# Fitting a two-helix minibinder to an isochorismatase

The target was an isochorismatase from Xanthomonadaceae: MASTAGIRNGDHQRTALLVVDMINPLDFEGGEALMPHAEAAARAIAALARRARGRGEPVVYVNDNFMRWQADFREIVATVRDGTRGSGLAGELAPVEGDYFVLKPKHSGFLATPLEILLEKLDVGRLVVTGVATDGCILATATDAHMREYAVQVPPDCVAAQSEARSRRAVELMRDSMGIDVRPSREAFAEG

The starting binder had 63 residues: SNKKVTREELEELAEKLGEVNEKIQEAAKKGDKELAFELFKESSKRFREFYKAFRKFEEQLKQ

In silico complex, binder last:
């Protein structure tokens, strides 16, 4: 199945928008440095998601395991009450009816998840991968997608890391090592 | 509604979301792709419920 290169190379399938790790409490190691960059990315992702939905293309939220929330709940409350930006959920990224959700254990959206089953059922052969962190879960997810022969785009304005330099290096790595499409979000879901 | 969201309610919603995800993974392991897909629809609904509750909980903490 995966050896049939044309099936997943965009011949006749939908394009799914993956929104990775944007829905979480955000009070994790390095989260403070990540937050302003993630907020900027969230605005771009929100605009992109509206365009994808308007074209009938699927939006799939892929997010870390929420069970960590039980362990960290007191810290989340203290952070929010102190006025620290760290509540973390991107308010502009509210899921709507028709969106999908995949829970991932830690890194790649594909590793030990049923994401590929969902994408098959949705007739998806192209992926636009967005979210955080560019040099972490985004890199891992995009690499796995590429190895599974999806057509992959990672828009630089829709990803974030703890610094602009870290994000740029990861985007350049994906482009240079795997030929991943790194055009900005205005060139995603732009058919016609 | 205007009612406050409690920590217990939020944890319960998160647990319900985790439960459906476990069922999806079980269906996937059995190769039952149709059941997995139907469960994804339920997962999506529970995700929206969790998101709404969490956003409301966050707003309550900023008072």
């Amino acid at each position: 199945m995966a050896s049939t290169a044309g099936i997943r190379n965009g011949d006749h399938q939908r394009t799914a928008l993956l929104v990775v790790d944007m829905i979480n409490p955000l009070d994790f190691e390095g989260g403070e440095a990540l937050m302003p960059h993630a907020e900027a990315a969230a605005r771009a992702i929100a605009a992109l998601a509206r365009r994808a939905r308007g074209r009938g293309e699927p939006v799939v939220y892929v997010n870390d395991n929420f069970m960590r929330w039980q362990a960290d709940f007191r810290e989340i409350v203290a952070t929010v009450r102190d006025g620290t930006r760290g509540s973390g959920l991107a308010g502009e990224l509210a899921p709507v009816e028709g969106d999908y959700f995949v829970l991932k254990p830690k890194h790649s959206g594909f590793l030990a998840t049923p994401l590929e089953i969902l994408l098959e059922k949705l007739d998806v052969g192209r992926l636009v991968v967005t979210g955080v962190a560019t040099d972490g879960c985004i890199l891992a997810t995009a690499t796995d997608a590429h190895m599974r022969e999806y057509a992959v785009q990672v828009p630089p304005d829709c990803v974030a890391a703890q610094s602009e330099a870290r994000s740029r290096r990861a985007v350049e790595l994906m482009r240079d090592s795997m030929g991943i499409d790194v055009r900005p979000s205005r060139e995603a879901f732009a058919e016609g | 509604s205007n009612k406050k969201v409690t920590r217990e309610e939020l944890e319960e919603l998160a647990e319900k979301l985790g439960e459906v995800n476990e069922k999806i993974q079980e269906a996937a392991k059995k190769g039952d792709k149709e059941l997995a897909f139907e469960l994804f629809k339920e997962s999506s609904k529970r995700f929206r419920e969790f998101y709404k509750a969490f956003r409301k909980f966050e707003e309550q903490l900023k008072q």

The site was a long, largely hydrophobic stretch of the target. Helical residues Trp69, Phe73, Val77 and Val80 formed one end. The middle held Ile23, Tyr61, Phe66, Pro95 and the strand from Tyr100 to Leu103. At the other end, Pro114, Ile117, Leu118 and Leu122 made a greasy patch bordered by Glu120 and Lys121. The binder laid two helices across this surface, with the second supplying most of the contacts.

All structures and changes in binding described here were predicted by computation, and none was measured. Each mutant was built on the best design so far, called the reference, and compared with it.

## 1. F40A

The binder's Phe40, in the second helix, rested against the target's Val102, Pro114 and Leu118. With alanine in its place, the mutant came out far behind in the prediction.

Ala40 only grazed Leu118. The binder's Ser44 picked up contacts with the target's Tyr100 and the backbone of Phe101, evidently too little to compensate. A lone methyl group probably left this hydrophobic patch underfilled.

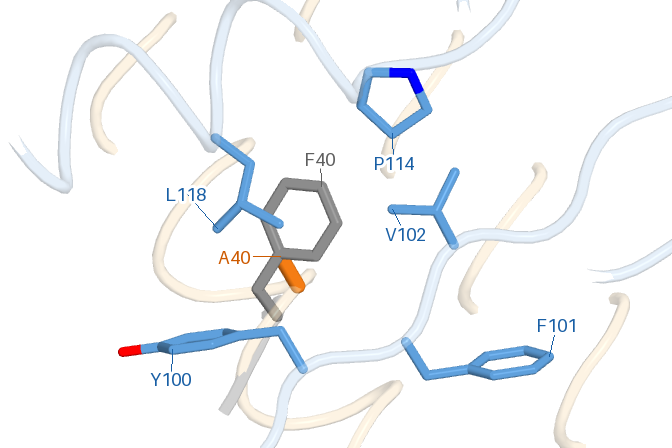
F40A beside the target's Val102, Pro114 and Leu118, with the old side chain in gray, the new one in orange and target residues in blue. In every panel, a dashed line is a polar contact in that particular model; the discussion ignores those that don't recur across predictions.

## 2. R55N

Further along the second helix, Arg55 lay against Gly91 in a target loop. Changing it to asparagine lowered the predicted affinity.

Asn55 hardly reached Gly91, although the binder's Phe54 gained contacts with the target's Ile76 and Ser87, and its Glu58 with Val80. Arginine has a long nonpolar stem that can lie along a loop, and a short, polar side chain may have been a poor substitute.

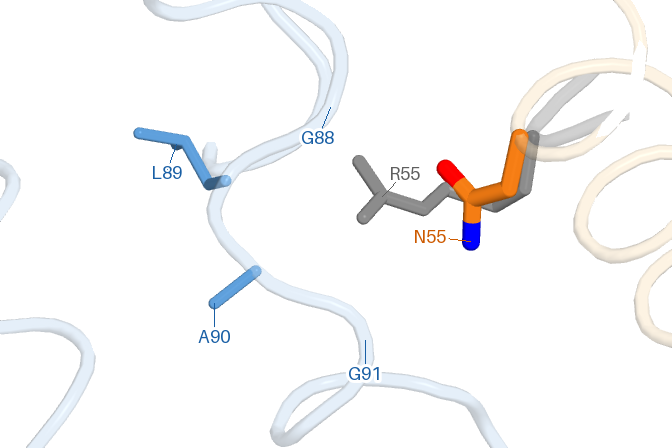
R55N next to the target loop from Gly88 to Gly91.

## 3. L10Y and F37P

This mutant altered both helices. Leu10, in the first, touched the target's Phe73, while Phe37, in the second, covered Leu118, Lys121 and Leu122. The pair was computed to be highly unfavorable.

No reliable binding arrangement emerged, so there were no new contacts to interpret. Proline is a natural suspect because it lacks the backbone NH that a helix needs for hydrogen bonding, but the tyrosine could also have contributed.

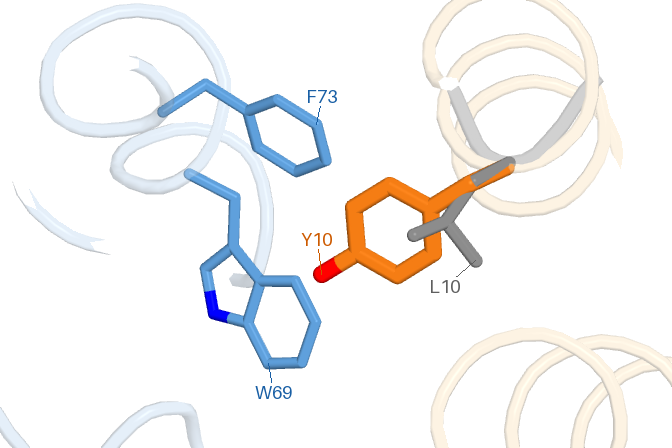
L10Y near the target's Trp69 and Phe73, with the mutant overlaid on the reference's pose.

## 4. L17M and I24W

In the first helix, Leu17 contacted the target's Phe66 and Phe101, and Ile24 sat against Pro114. The mutant with methionine and tryptophan at these positions was expected to be a much weaker binder.

Its placement on the target was too uncertain to assign contacts. Tryptophan may have been too bulky for the space beside the target's Pro114, though its effect could not be separated from that of methionine.

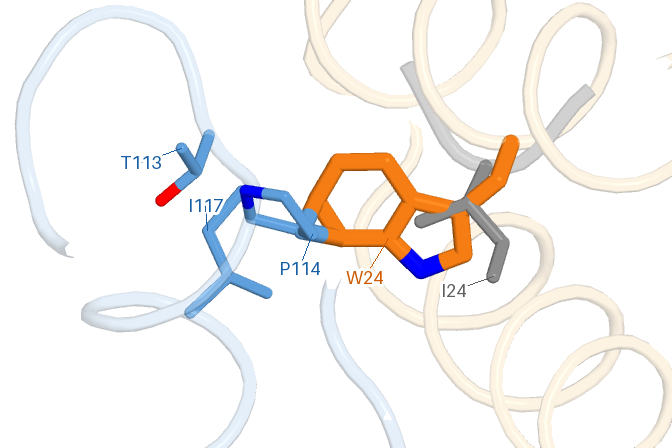
I24W with the target's Thr113, Pro114 and Ile117.

## 5. R48K and L61Y

The binder's Arg48 ran along the target's Pro95, Val96 and Glu97. Leu61, near the end of the second helix, met the target's Val77 and Val80. Mutating both sent the design far down the predicted ranking.

Lys48 kept the positive charge and the same three partners. The binder's new Tyr61 held on to Val77 but traded Val80 for Arg81. A flat ring with a polar tip might suit the two valines less well than leucine, but this modest shift did not account for so large a drop or show which mutation caused it.

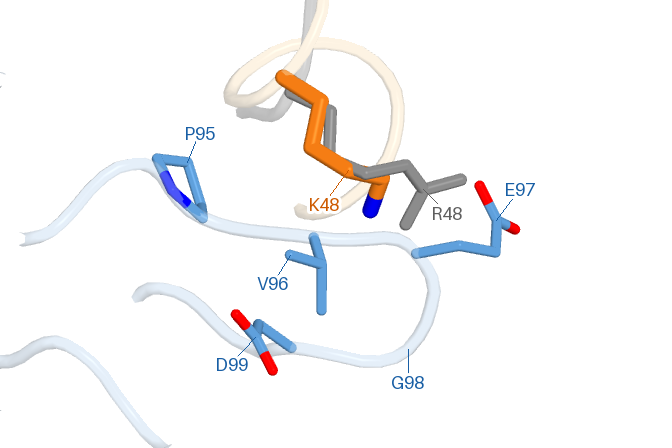
R48K alongside the target loop from Pro95 to Asp99.

## 6. A28N and E34Q

Ala28, late in the first helix, only brushed the target's Pro114 and Ile117. Glu34, early in the second, formed a salt bridge with the target's Lys121. With both converted to amides, the mutant came out behind in the prediction.

Asn28 touched Pro114 and hydrogen-bonded to the backbone of Thr113, while Gln34 kept a hydrogen bond to Lys121 without the charge pairing. A few contacts appeared elsewhere, and the binder's Phe57 lost the target's Phe73. Giving up the salt bridge may have been costly, but either mutation could have been responsible.

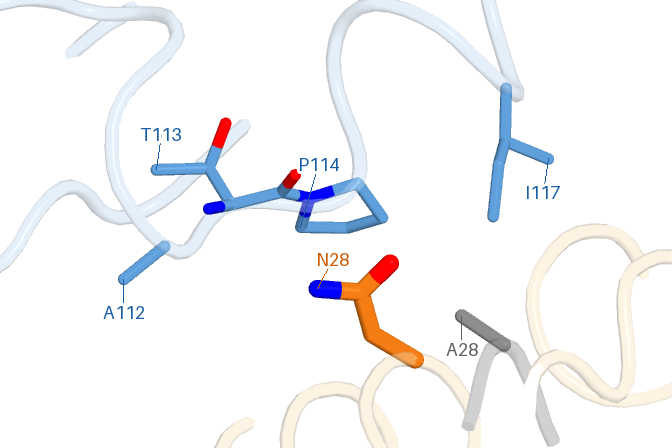
A28N with the target's Ala112, Thr113, Pro114 and Ile117.

## 7. F47V

At the center of the interface, the binder's Phe47 nestled among the target's Tyr61, Phe66, Pro95 and Phe101. Predicted affinity fell sharply when it became valine.

Of those four partners, Val47 retained only Phe101, which in turn lost contact with the binder's Leu17. Gains at binder positions 44, 54 and 58 did not offset this. Valine was probably too small for the aromatic pocket, and its branching close to the backbone is also less suited to a helix.

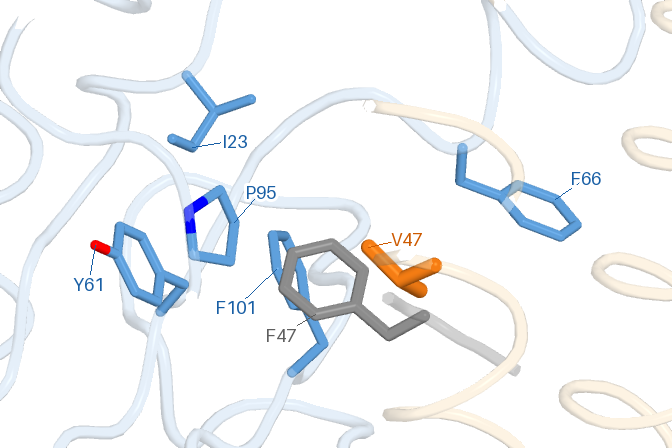
F47V among the target's Ile23, Tyr61, Phe66, Pro95 and Phe101.

## 8. A28K

Here the binder's Ala28, with its light touch on the target's Pro114 and Ile117, was mutated alone. The lysine version ranked lower in the prediction.

Lys28 lay against both residues and hydrogen-bonded to the backbone of Thr113, so the local contacts offered no explanation. As in mutant 6, the binder's distant Phe57 lost the target's Phe73. A larger residue at position 28 may have nudged the whole binder into a less favorable position.

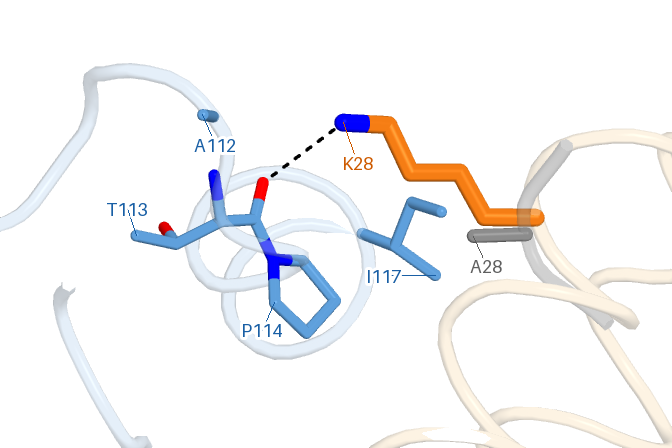
A28K beside the target's Ala112, Thr113, Pro114 and Ile117.

## 9. L61W

The binder's Leu61, whose partners were the target's Val77 and Val80, was enlarged to tryptophan. This mutation was computed to be unfavorable.

Trp61 kept both valines and added Arg81, so lost contacts were not the cause. Together with mutant 5, this hinted that a compact aliphatic side chain fitted this end of the site better than an aromatic one.

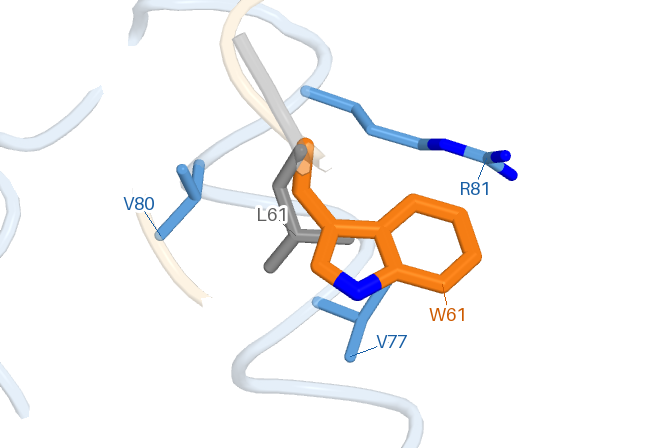
L61W against the target's Val77, Val80 and Arg81.

## 10. F47I and F50Y

These mutations were one helical turn apart. Phe47 occupied the pocket formed by the target's Tyr61, Phe66, Pro95 and Phe101, and Phe50 also leaned on Phe66. The double mutant was expected to be a weaker binder than the reference.

Ile47 reached Ile23, Phe66, Pro95 and Phe101 but missed Tyr61, while Tyr50 stayed on Phe66. The predicted loss was smaller than with valine at position 47, consistent with isoleucine filling more of the pocket. The added hydroxyl at position 50 could also have played a part.

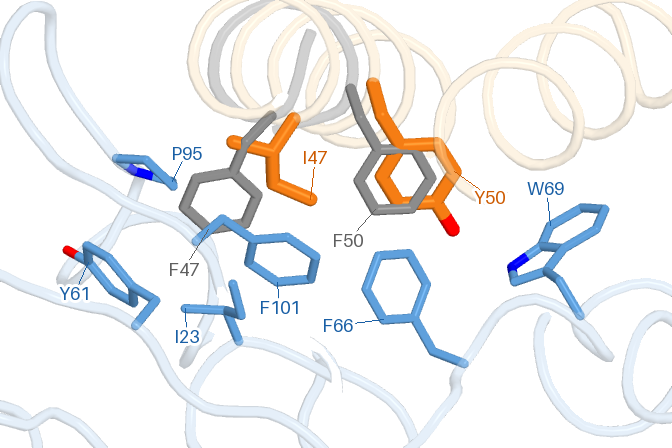
F47I and F50Y with the target's Ile23, Tyr61, Phe66, Trp69, Pro95 and Phe101.

## 11. F40L and S44G

The binder's Phe40 contacted the target's Val102, Pro114 and Leu118. One turn away, Ser44 hydrogen-bonded to the backbone of the target's Asp99. With leucine and glycine at these positions, predicted affinity was higher, and this mutant became the reference.

Leu40 gave up Val102 but, unlike the earlier alanine, still packed against Pro114 and Leu118. Gly44 only skimmed target residues 99 to 101, and the binder's Ser43 gained a hydrogen bond to the backbone of Phe101. Trimming both side chains may have let the helix settle against the strand while keeping the hydrophobic patch covered. Neither mutation was tested alone, so the credit belonged to the pair.

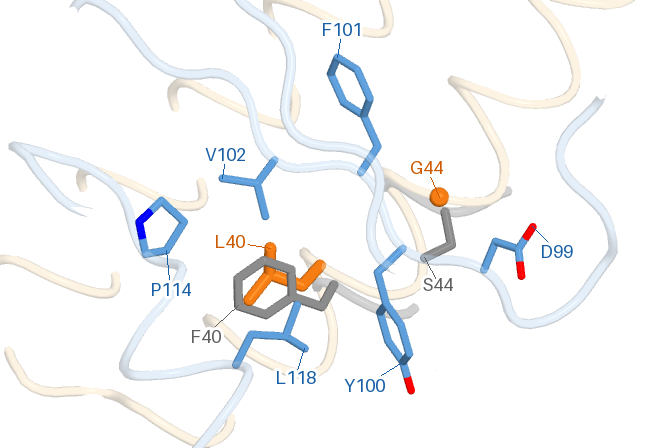
F40L and S44G beside the target's Asp99 to Val102, Pro114 and Leu118.

## 12. F37L

In the new reference, the binder's Phe37 spanned the target's Tyr100, Leu118, Lys121 and Leu122. Substituting leucine put the design behind in the prediction.

Leu37 kept Leu118 and Lys121 and gained Ile117, but lost Tyr100 and Leu122. Both nearby salt bridges disappeared, from the binder's Lys33 to Glu120 and from its Glu34 to Lys121. Further away, the binder's Arg55 lost a hydrogen bond to the Ser87 backbone, while Tyr51 and Phe54 gained loop contacts. The broad ring probably both covered the patch and helped align the neighboring charges.

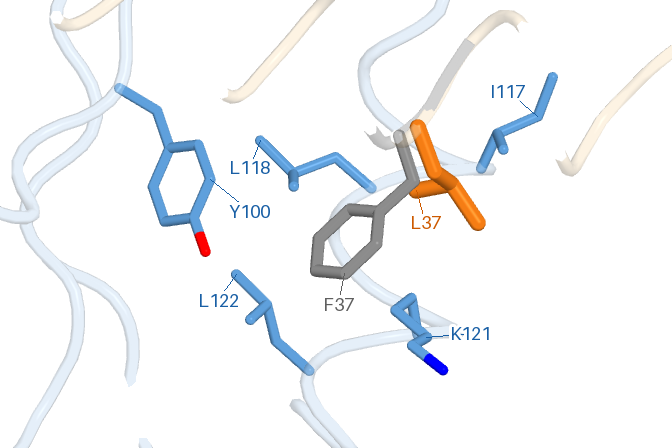
F37L with the target's Tyr100, Ile117, Leu118, Lys121 and Leu122.

## 13. I24A

The binder's Ile24, which sat against the target's Pro114, was shortened to alanine. The mutant ranked higher in the prediction and took over as the reference, carrying F40L and S44G with it.

Ala24 scarcely touched Pro114, but the binder's neighboring Gln25 now lay against Ala112, Thr113 and Pro114. This apparently outweighed the contacts that the binder's Arg55 and Glu58 lost around Ser87 and Gly91. Less bulk may have allowed the first helix to sit better on the target, which would also fit the poor prediction for the mutant containing Trp24. Alanine's preference for helices may have helped too.

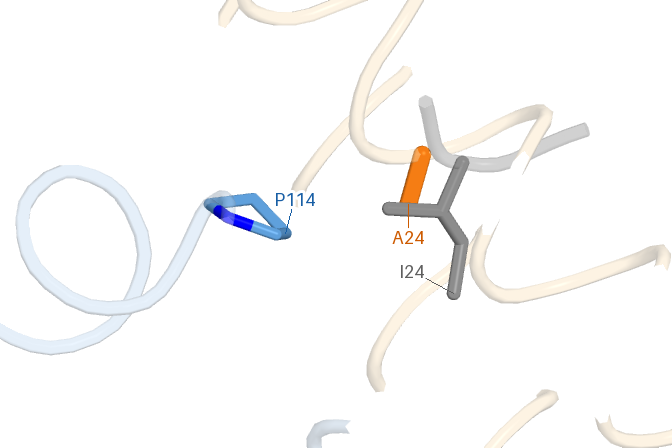
I24A next to the target's Pro114.

## 14. R55L and K62M

By this point the binder's Arg55 only grazed the target's Ala90 and Gly91, while Lys62, at the tip of the second helix, rested on Val80. Replacing both with hydrophobic residues left predicted affinity about the same, and the reference was retained.

Leu55 packed against Gly91, whereas Met62 made little contact with Val80. Elsewhere, the binder's Glu11 replaced Phe57 as a partner of the target's Phe73, and its Asn21 reached Phe101. Either these peripheral positions mattered little in this reference, or gains and losses canceled.

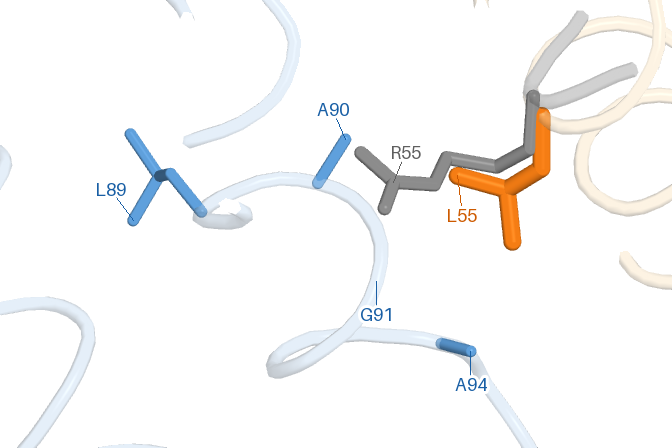
R55L near the target's Leu89, Ala90, Gly91 and Ala94.

## 15. F50A

The binder's Phe50 touched two target aromatics, Phe66 and Trp69. The alanine mutant came out roughly level in the prediction, and the reference stayed in place.

Ala50 had no consistent target contact. However, the binder's Phe47 regained Phe66, which it had touched in the starting design, and Glu58 packed against the target's Ser87. These adjustments may have compensated for the missing ring.

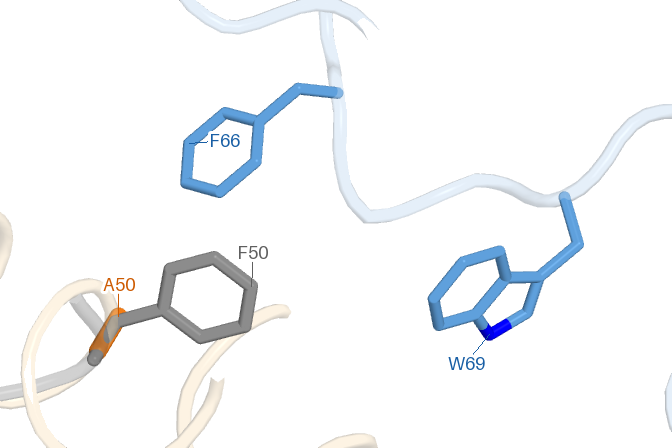
F50A beside the target's Phe66 and Trp69.

## What this target wants from a binder

The best design overall was mutant 13, carrying I24A, F40L and S44G: SNKKVTREELEELAEKLGEVNEKAQEAAKKGDKELAFELLKESGKRFREFYKAFRKFEEQLKQ

It was expected to be a much stronger binder than the starting design, and its interface was modelled with confidence.

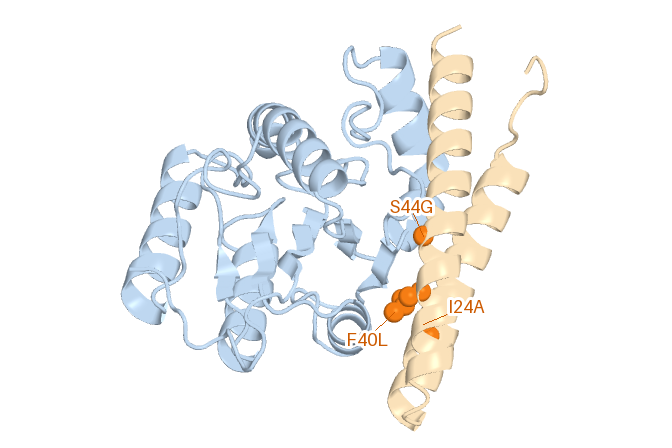
The final complex, with the target in pale blue, the binder in pale orange and side chains that differ from the start as orange spheres.

The predictions favored hydrophobic anchors of the right size along the binder's second helix. Phenylalanine was preferred at position 47, in the pocket by the target's Tyr61, Pro95 and Phe101, and at position 37, over Tyr100, Leu118 and Leu122. Position 40 needed enough bulk to cover Pro114 and Leu118, with leucine favored in combination with Gly44. At position 61, leucine was preferred to aromatics against Val77 and Val80.

Small residues were favored where the first helix passed the target's Pro114, with alanine preferred at both 24 and 28. The best design also kept salt bridges from its Lys33 and Glu34 to the target's Glu120 and Lys121, and its Tyr51 against Ile23 and Pro95, though none of these was tested in isolation. Position 50 tolerated alanine, and positions 55 and 62 tolerated a joint hydrophobic swap.

The predictions argued against shrinking the rings at 37 and 47, cutting position 40 down to alanine, placing asparagine at 55, or enlarging 28 and 61 just to add contacts. Proline within a helix and a bulky residue at 24 also looked risky, although both appeared only in double mutants.